# Side-chain replacements in a minibinder against a Clostridia nucleotidyl transferase domain-containing protein

The target was a nucleotidyl transferase domain-containing protein from Clostridia.

Target sequence: MKAVIMAGGKGTRLAPLTDNSPKPLMPIIDKPILRYIIELLKKHGITDISVTLGYKANQIIEAFGDGRELGVTLHYVVEREPLGTAGGVRGAAAGFKEDFMVISGDAYTDFNLTELMEFHKRHGRLVTIAATRVKNPSAFGVMLLNSAGKVRSFIEKPQVPISDIVSTGIYVFKKEILKKIPMGFQDFARDIFPTIPGQIYAKIMQGYWSDIGTLLSYYSTNYHVAEQSLCLAKR

Starting binder sequence: EREEEEEIRKVLKALEKLFRIFEEMFSEFAEQNSGNGEDDPEDIKMFKKAIEQFKNIIRRFEQVIAEEEREDRRR

Computed backbone of the complex, before any changes:
């Protein structure tokens, strides 16, 4: 299975930390955010990785090269202007022959991606969303699921959320999704998912996830990773 | 073992750097939000809690290092 990492955003809510460095290069403890994502993909057997870039693309390319030192292959696709989540993926995944994963390079997670891929295979539909429960769902795509994980309702950033189950922006797609993405700026949540009712499943994942959208979430993620390091040292 | 000791010291250095950065950004946030008298005390409370938690995990790393140094001196 191939993956597309979305790593083109500036992360303006974290200025001044992002003034001279793009968000995927911000450290969590002693490693860039993007490195954690690459290592997670490799851990789950995904080593053919395309990375969509925008803001300060050259710094990211210089930091990671062709991916050989991390035991992966990195293919970079530099976007001259924002294309949205789906627009960027359409370009980066053009010509993919199989199902593929999409994940953000500026968020942190330790989700079991193998379980997500197995769930995707079992339901046989176009889209699998990694979901998690959060305390403040209004900033995310909020979902209602049936007992099999079929998405019955998806509302992007609702003022009054109907559940605490949110999309993490981590997806597994059948390659046929590419034919559902028009040219131009396209966002999965707002532009694509409403056009394919009945084709979307979500799995509520165990583990940690943060979009690192605020200074507090950046702190909380660093605290989490430090605690994991401390627990391993004490075993 | 030495590899574990070196990793713990490396993580502690990173935590100390991050703590200083976080404190500086909190001070800037507090200054920007205190000037109009309509501050959101919940945001300030959340930052103060985060700072205290960061201090606590730094102490826990220091305790692990101190235990390692005590074992070395017994040699």
């Amino acid at each position: 299975m191939k993956a597309v990492i979305m790593a083109g955003g500036k992360g303006t809510r974290l200025a001044p930390l992002t003034d001279n460095s793009p968000k995927p290069l911000m450290p969590i403890i002693d490693k860039p955010i993007l490195r954690y994502i690459i290592e997670l993909l490799k851990k789950h057997g995904i080593t053919d990785i395309s990375v969509t870039l925008g803001y300060k693309a050259n710094q990211i390319i210089e930091a990671f090269g062709d991916g050989r030192e991390l035991g992966v292959t990195l293919h970079y696709v530099v976007e001259r202007e924002p294309l949205g989540t789906a627009g960027g993926v359409r370009g980066a995944a053009a010509g993919f022959k199989e199902d593929f994963m999409v994940i953000s390079g500026d968020a942190y997670t330790d989700f079991n991606l193998t379980e997500l891929m197995e769930f995707h295979k079992r339901h046989g539909r176009l889209v699998t969303i990694a979901a998690t429960r959060v305390k403040n769902p209004s900033a995310f795509g909020v979902m209602l699921l049936n007992s099999a994980g079929k998405v019955r309702s998806f509302i992007e950033k609702p003022q009054v959320p109907i559940s605490d189950i949110v999309s993490t922006g981590i997806y597994v797609f059948k390659k046929e999704i590419l034919k559902k993405i028009p040219m131009g700026f396209q966002d999965f949540a707002r532009d694509i998912f409403p056009t394919i009712p009945g084709q979307i499943y979500a799995k509520i994942m165990q583990g940690y996830w943060s979009d690192i959208g605020t200074l507090l979430s950046y702190y909380s993620t660093n605290y989490h990773v430090a605690e994991q390091s401390l627990c391993l040292a004490k075993r | 073992e030495r590899e574990e000791e070196e990793e713990i010291r490396k993580v502690l250095k990173a935590l100390e750097k991050l703590f200083r950065i976080f404190e500086e950004m909190f001070s800037e946030f507090a200054e920007q939000n205190s000037g109009n008298g309509e501050d959101d005390p919940e945001d300030i409370k959340m930052f103060k809690k985060a700072i205290e938690q960061f201090k606590n995990i730094i102490r826990r790393f220091e305790q692990v290092i101190a235990e390692e140094e005590r074992e070395d001196r017994r040699r």

All structures and binding effects here were computed rather than measured, so read each as a prediction.

## Design 1: F61Q

Phe61, in the binder's second helix, rested against the target's Ala226 and Leu230. Put simply, F61Q was predicted to make the binder stick less tightly, and the starting sequence remained the incumbent. The altered binder could not be placed reliably on the target. A polar amide was probably a poor substitute for a ring covering two nonpolar side chains.

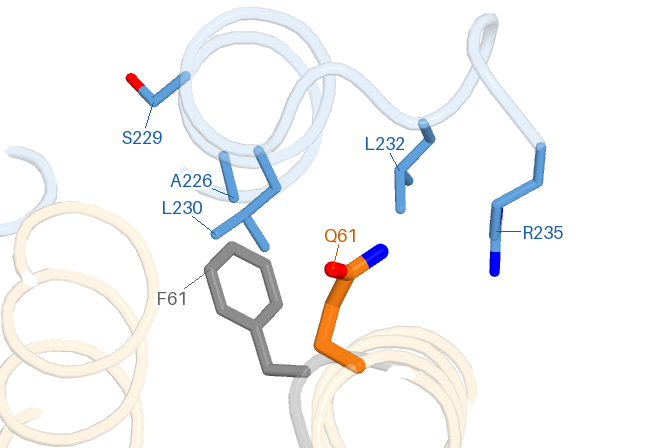
F61Q is shown with the old side chain in gray, the new one in orange, and target residues including Ala226 and Leu230 in blue. Each close-up shows one of several predicted models, with close polar atoms joined by dashes; the text counts only contacts that most of the models share.

## Design 2: F22M+Q53K

Phe22, in the binder's first helix, touched target Tyr219, while Gln53, in the second, touched target Tyr223. F22M+Q53K in the binder greatly strengthened predicted binding, and this design became the incumbent.

Met22 and Lys53 kept the same partners. Elsewhere, binder Phe47 lost contact with target Leu215, and binder Arg60 no longer sat near the like charge of target Lys234. Flexible methionine may have fitted Tyr219 better than a rigid ring did, and lysine's long chain may have suited Tyr223, but neither replacement could be credited alone.

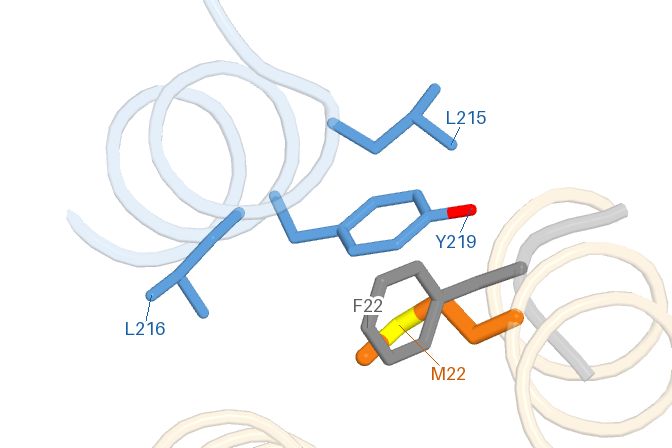
F22M is shown with target Leu215, Leu216 and Tyr219.

## Design 3: F54Y

In the incumbent's second helix, Phe54 lay against target Tyr219 and Tyr223. Think of F54Y as a predicted upgrade to binding, one that was carried forward.

Tyr54 retained both contacts and added a hydrogen bond to the backbone of Tyr219, although binder Lys10 drew back from target Asp30. The new hydroxyl probably explained the gain, supplying a polar interaction while preserving the ring's fit.

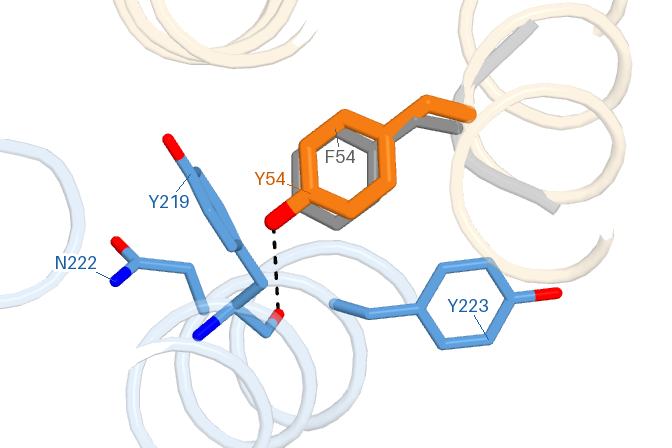
F54Y is shown with target Tyr219, Asn222 and Tyr223.

## Design 4: M22Q

Here M22Q was examined, replacing the first-helix methionine that leaned on target Tyr219. Predicted binding was sharply diminished, and the incumbent stayed. No dependable bound arrangement emerged. Both phenylalanine and methionine had supported an interface, which suggested that this position needed nonpolar character. Glutamine resembles methionine in size, but its amide is costly to bury without hydrogen-bond partners.

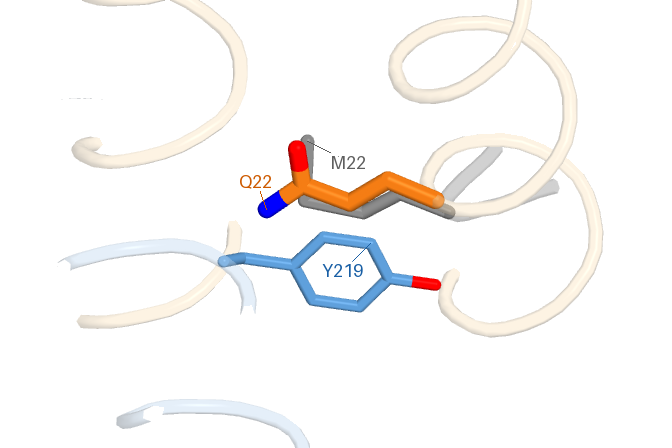
M22Q is shown beside target Tyr219.

## Design 5: E4R+F47L

Glu4, early in the binder's first helix, had no consistent target partner, and Phe47, in the second, touched target Leu216. In short, E4R+F47L made the modelled binder hold more tightly, and both replacements entered the incumbent.

Arg4 reached target Ala233, while Leu47 only grazed target Leu216 and Tyr219. Binder Met25 lost contact with target Pro16. Either arginine's added reach or leucine's smaller bulk might have helped, and this design did not separate them.

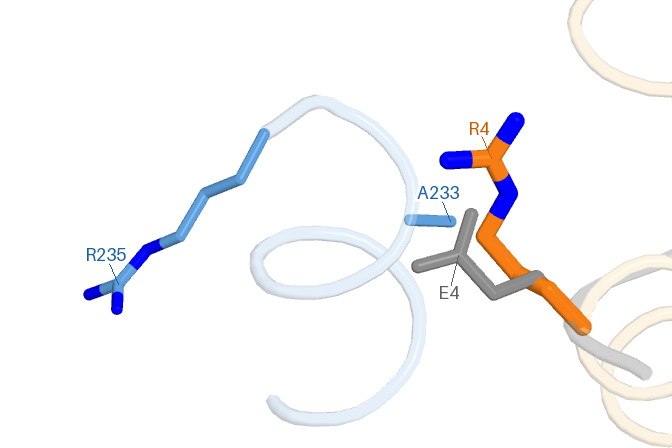
E4R is shown with target Ala233 and Arg235.

## Design 6: E16Q+L18R

Both positions lay in the binder's first helix, where Glu16 made no lasting target contact and Leu18 met target Tyr219 and Asn222. E16Q+L18R in the binder greatly weakened computed binding, so the incumbent was kept.

Gln16 remained unengaged, and Arg18 touched target Pro27 and Asn222 but not Tyr219. Binder Tyr54 also lost target Tyr223. In exchange, binder Met22 gained a backbone hydrogen bond to Tyr219, and binder Met25 reached target Pro16 and Leu17. Putting a charge into leucine's packed site was the likelier problem, though it was not tested alone.

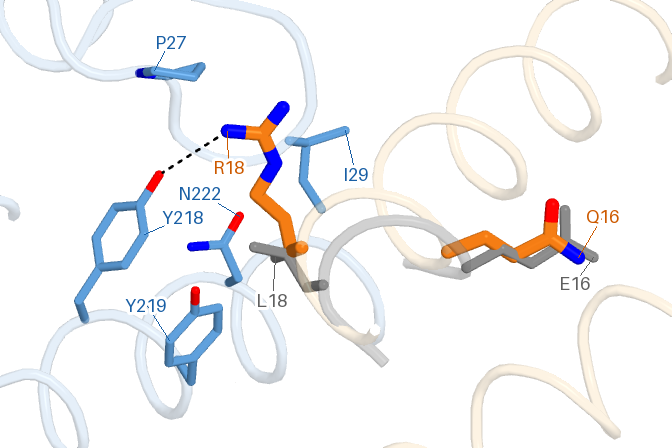
E16Q+L18R is shown with target Pro27, Ile29, Tyr218, Tyr219 and Asn222.

## Design 7: M22Q

Binder Met22 still rested on target Tyr219 when M22Q was tried in an incumbent now carrying Arg4 and Leu47. Think of it again as a large downgrade to predicted binding, which left methionine in place. The complex once more lacked a trustworthy geometry, reinforcing the inference that this site favored a nonpolar side chain.

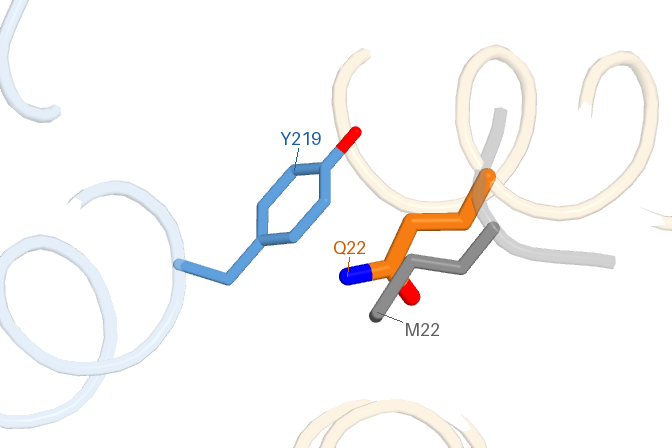
M22Q is shown with target Tyr219.

## Design 8: K53I

Here K53I was examined, at the second-helix position lying against target Tyr223. Modelled binding was greatly diminished, and the incumbent kept Lys53.

Ile53 still touched Tyr223, so the contacts did not explain the loss. Glutamine and lysine are both flexible with polar tips, and a short, branched, nonpolar side chain may have suited the site less well.

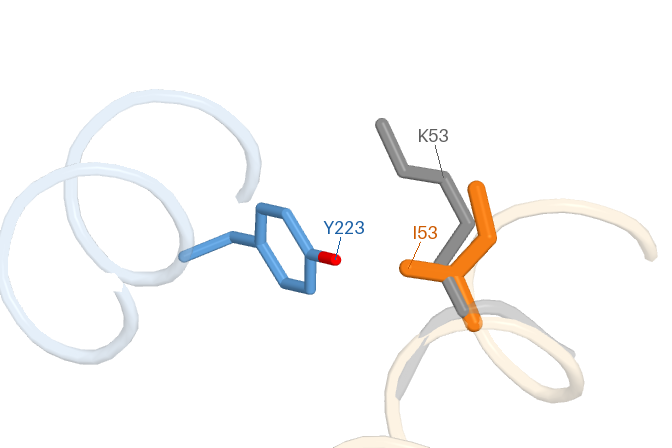
K53I is shown beside target Tyr223.

## Design 9: R4D

Arg4, near the binder's amino terminus, touched target Ala233. Put simply, R4D was predicted to leave the binder sticking about as before, and the incumbent retained arginine.

Asp4 found no regular partner. Since reversing the charge and losing the contact mattered so little, this position appeared peripheral. That hinted, without proving it, that F47L had contributed more to design 5.

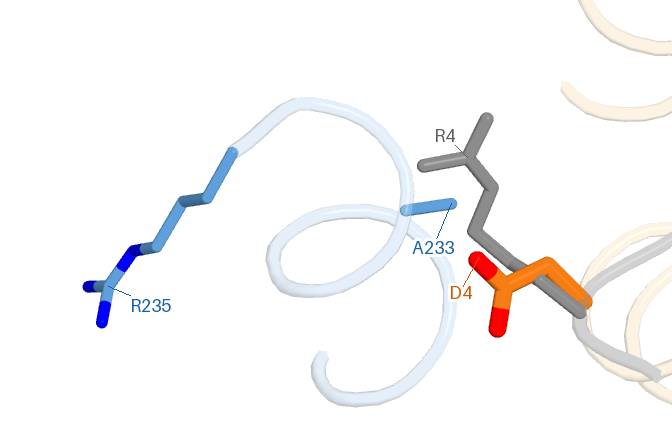
R4D is shown with target Ala233 and Arg235.

## Design 10: V11T+Y54W

Val11, in the binder's first helix, contacted target Ile29 and Ala226. Binder Tyr54 lay against target Tyr219 and Tyr223 and hydrogen-bonded to the former's backbone. V11T+Y54W in the binder severely weakened predicted binding and was not retained.

Thr11 kept only Ile29. Trp54 touched target Tyr219 and Asn222, losing Tyr223 and the hydrogen bond. Binder Leu18 left Tyr219 and Asn222 for Ile29, which binder Leu15 also reached, and binder Met22 gained target Tyr218. The bulky indole may have shifted the helices, or threonine's hydroxyl may have been unwelcome between nonpolar neighbors. Both could have contributed.

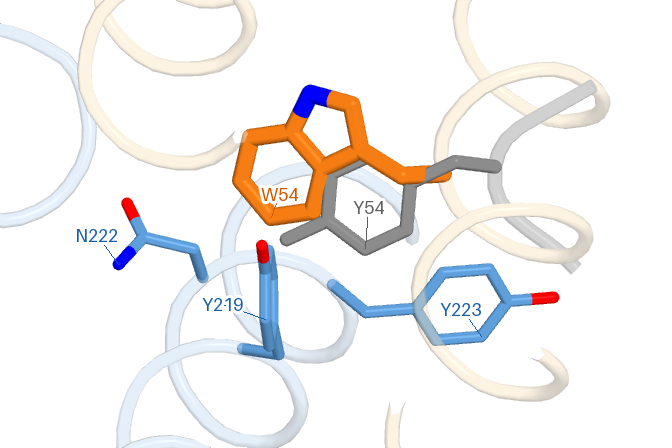
Y54W is shown with target Tyr219, Asn222 and Tyr223.

## Design 11: I57E+R60Y

In the binder's second helix, Ile57 nestled against target Tyr223, Ala226 and Glu227, while Arg60 formed a salt bridge with Glu227 and touched target Leu230. Think of I57E+R60Y as a major predicted downgrade, leaving the incumbent unchanged.

The bound geometry was too uncertain to assign new contacts. The pair plausibly hurt by placing a negative charge near Glu227 while removing that residue's positive partner.

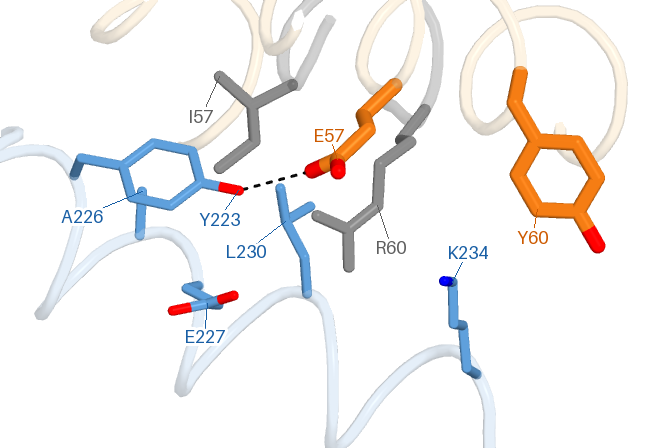
I57E+R60Y is shown with target Tyr223, Ala226, Glu227, Leu230 and Lys234.

## Design 12: I57S

Here I57S was examined, changing only the binder isoleucine that met target Tyr223, Ala226 and Glu227. Expected binding was much diminished, and Ile57 stayed.

No reliable placement emerged even with binder Arg60 intact. Serine is small and polar, so the loss of nonpolar bulk was the likely cause, a reading that also fitted the earlier glutamate variant.

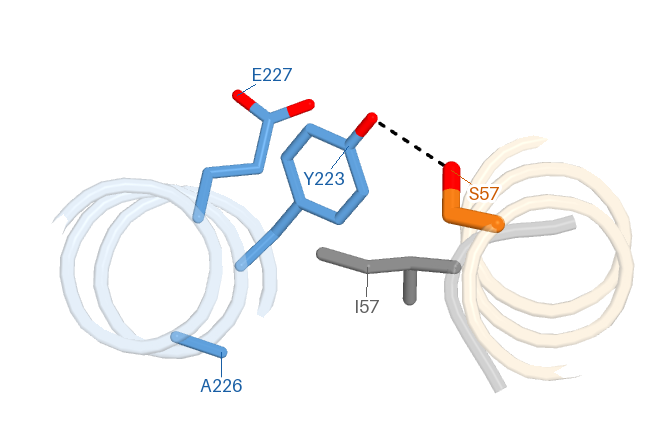
I57S is shown with target Tyr223, Ala226 and Glu227.

## Design 13: L47Q+Y54F

In the binder's second helix, Leu47 brushed target Leu216 and Tyr219, and Tyr54 touched target Tyr219 and Tyr223 while making its backbone-directed hydrogen bond. In short, L47Q+Y54F was predicted to loosen the binder's hold, so the incumbent remained.

Gln47 only skimmed Leu216. Phe54 kept both tyrosines and added target Asn222, but lacked the hydrogen bond. Binder Leu15 and Met25 gained target Ile29 and Pro16, respectively. A penalty for removing the hydroxyl would agree with design 3, although glutamine's polarity could also have contributed.

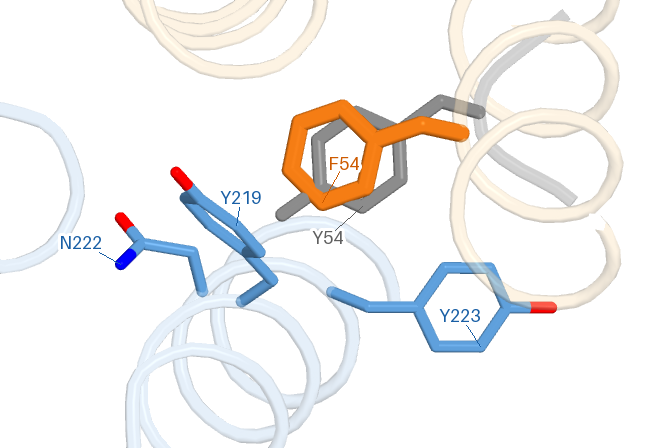
Y54F is shown with target Tyr219, Asn222 and Tyr223.

## Design 14: K10E

Lys10, in the binder's first helix, made only glancing contact with target Asp30. K10E in the binder greatly weakened modelled binding, and the incumbent kept lysine.

Glu10 touched Asp30 just as lightly, so packing offered no explanation. Charges act beyond direct contact, however, and the reversal probably turned attraction into repulsion.

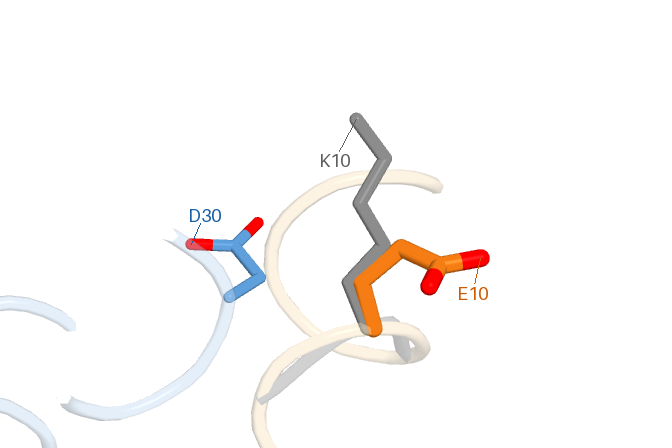
K10E is shown beside target Asp30.

## Design 15: A50E

Ala50, in the incumbent's second helix, had no persistent target contact. Think of A50E as an upgrade to computed binding, which made this design the new incumbent.

Glu50 lay against target Leu216, Tyr219 and Ser220 and hydrogen-bonded to Ser220. Binder Leu18 gained a backbone hydrogen bond to Tyr219, and binder Met25 and Leu47 reached target Pro16 and Leu215, respectively. Glutamate probably spanned a gap that alanine could not, offering methylene groups for packing and a carboxylate for the serine.

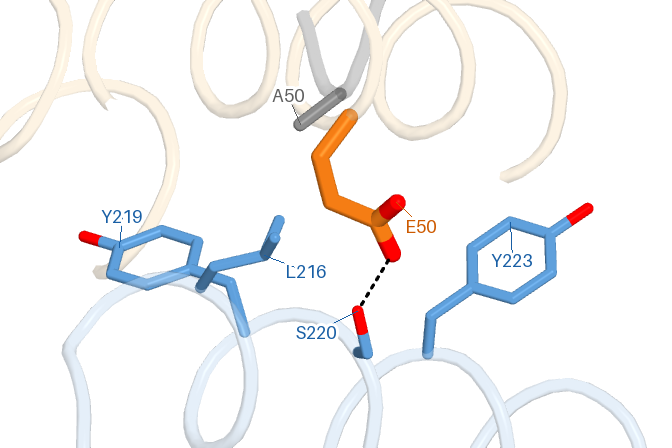
A50E is shown with target Leu216, Tyr219, Ser220 and Tyr223.

## The resulting binder: E4R+F22M+F47L+A50E+Q53K+F54Y

Design 15 was the best overall, with a confidently modelled interface and far better predicted binding than the start.

Final binder sequence: EREREEEIRKVLKALEKLFRIMEEMFSEFAEQNSGNGEDDPEDIKMLKKEIEKYKNIIRRFEQVIAEEEREDRRR

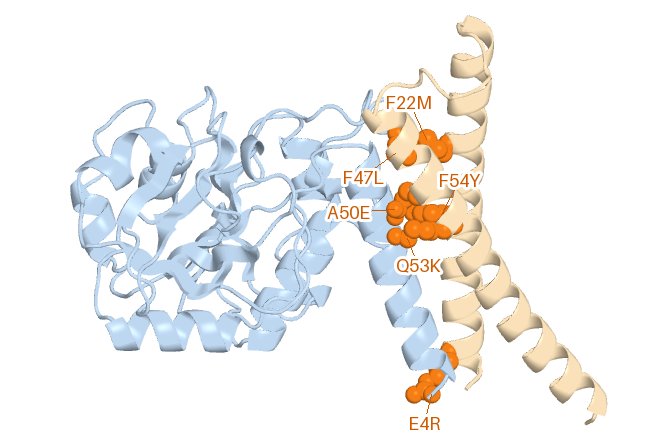
The final complex is shown with the target in pale blue, the binder in pale orange, and side chains that differ from the start as orange spheres.

## What this target wanted from a binder

The predictions favored nonpolar coverage of the target's helical surface from Leu215 to Leu230. In the binder, that meant methionine at 22 against target Tyr219, isoleucine at 57 against target Tyr223 and Ala226, and phenylalanine at 61 against target Ala226 and Leu230. Paired replacements gave less direct support for binder Val11, Leu18 and Leu47.

Polar groups were favored where they had suitable partners: binder Tyr54 with the backbone of target Tyr219, binder Glu50 with target Ser220, binder Lys53 along target Tyr223, and binder Lys10 near target Asp30. The salt bridge from binder Arg60 to target Glu227 persisted but was never tested alone, while binder position 4 tolerated either charge.

The predictions argued against glutamine at binder positions 22 and 61, serine at 57, isoleucine at 53 and glutamate at 10. Threonine at 11, arginine at 18, glutamine at 47, tryptophan at 54, glutamate at 57 and tyrosine at 60 also warranted caution, although each was tried only alongside another replacement.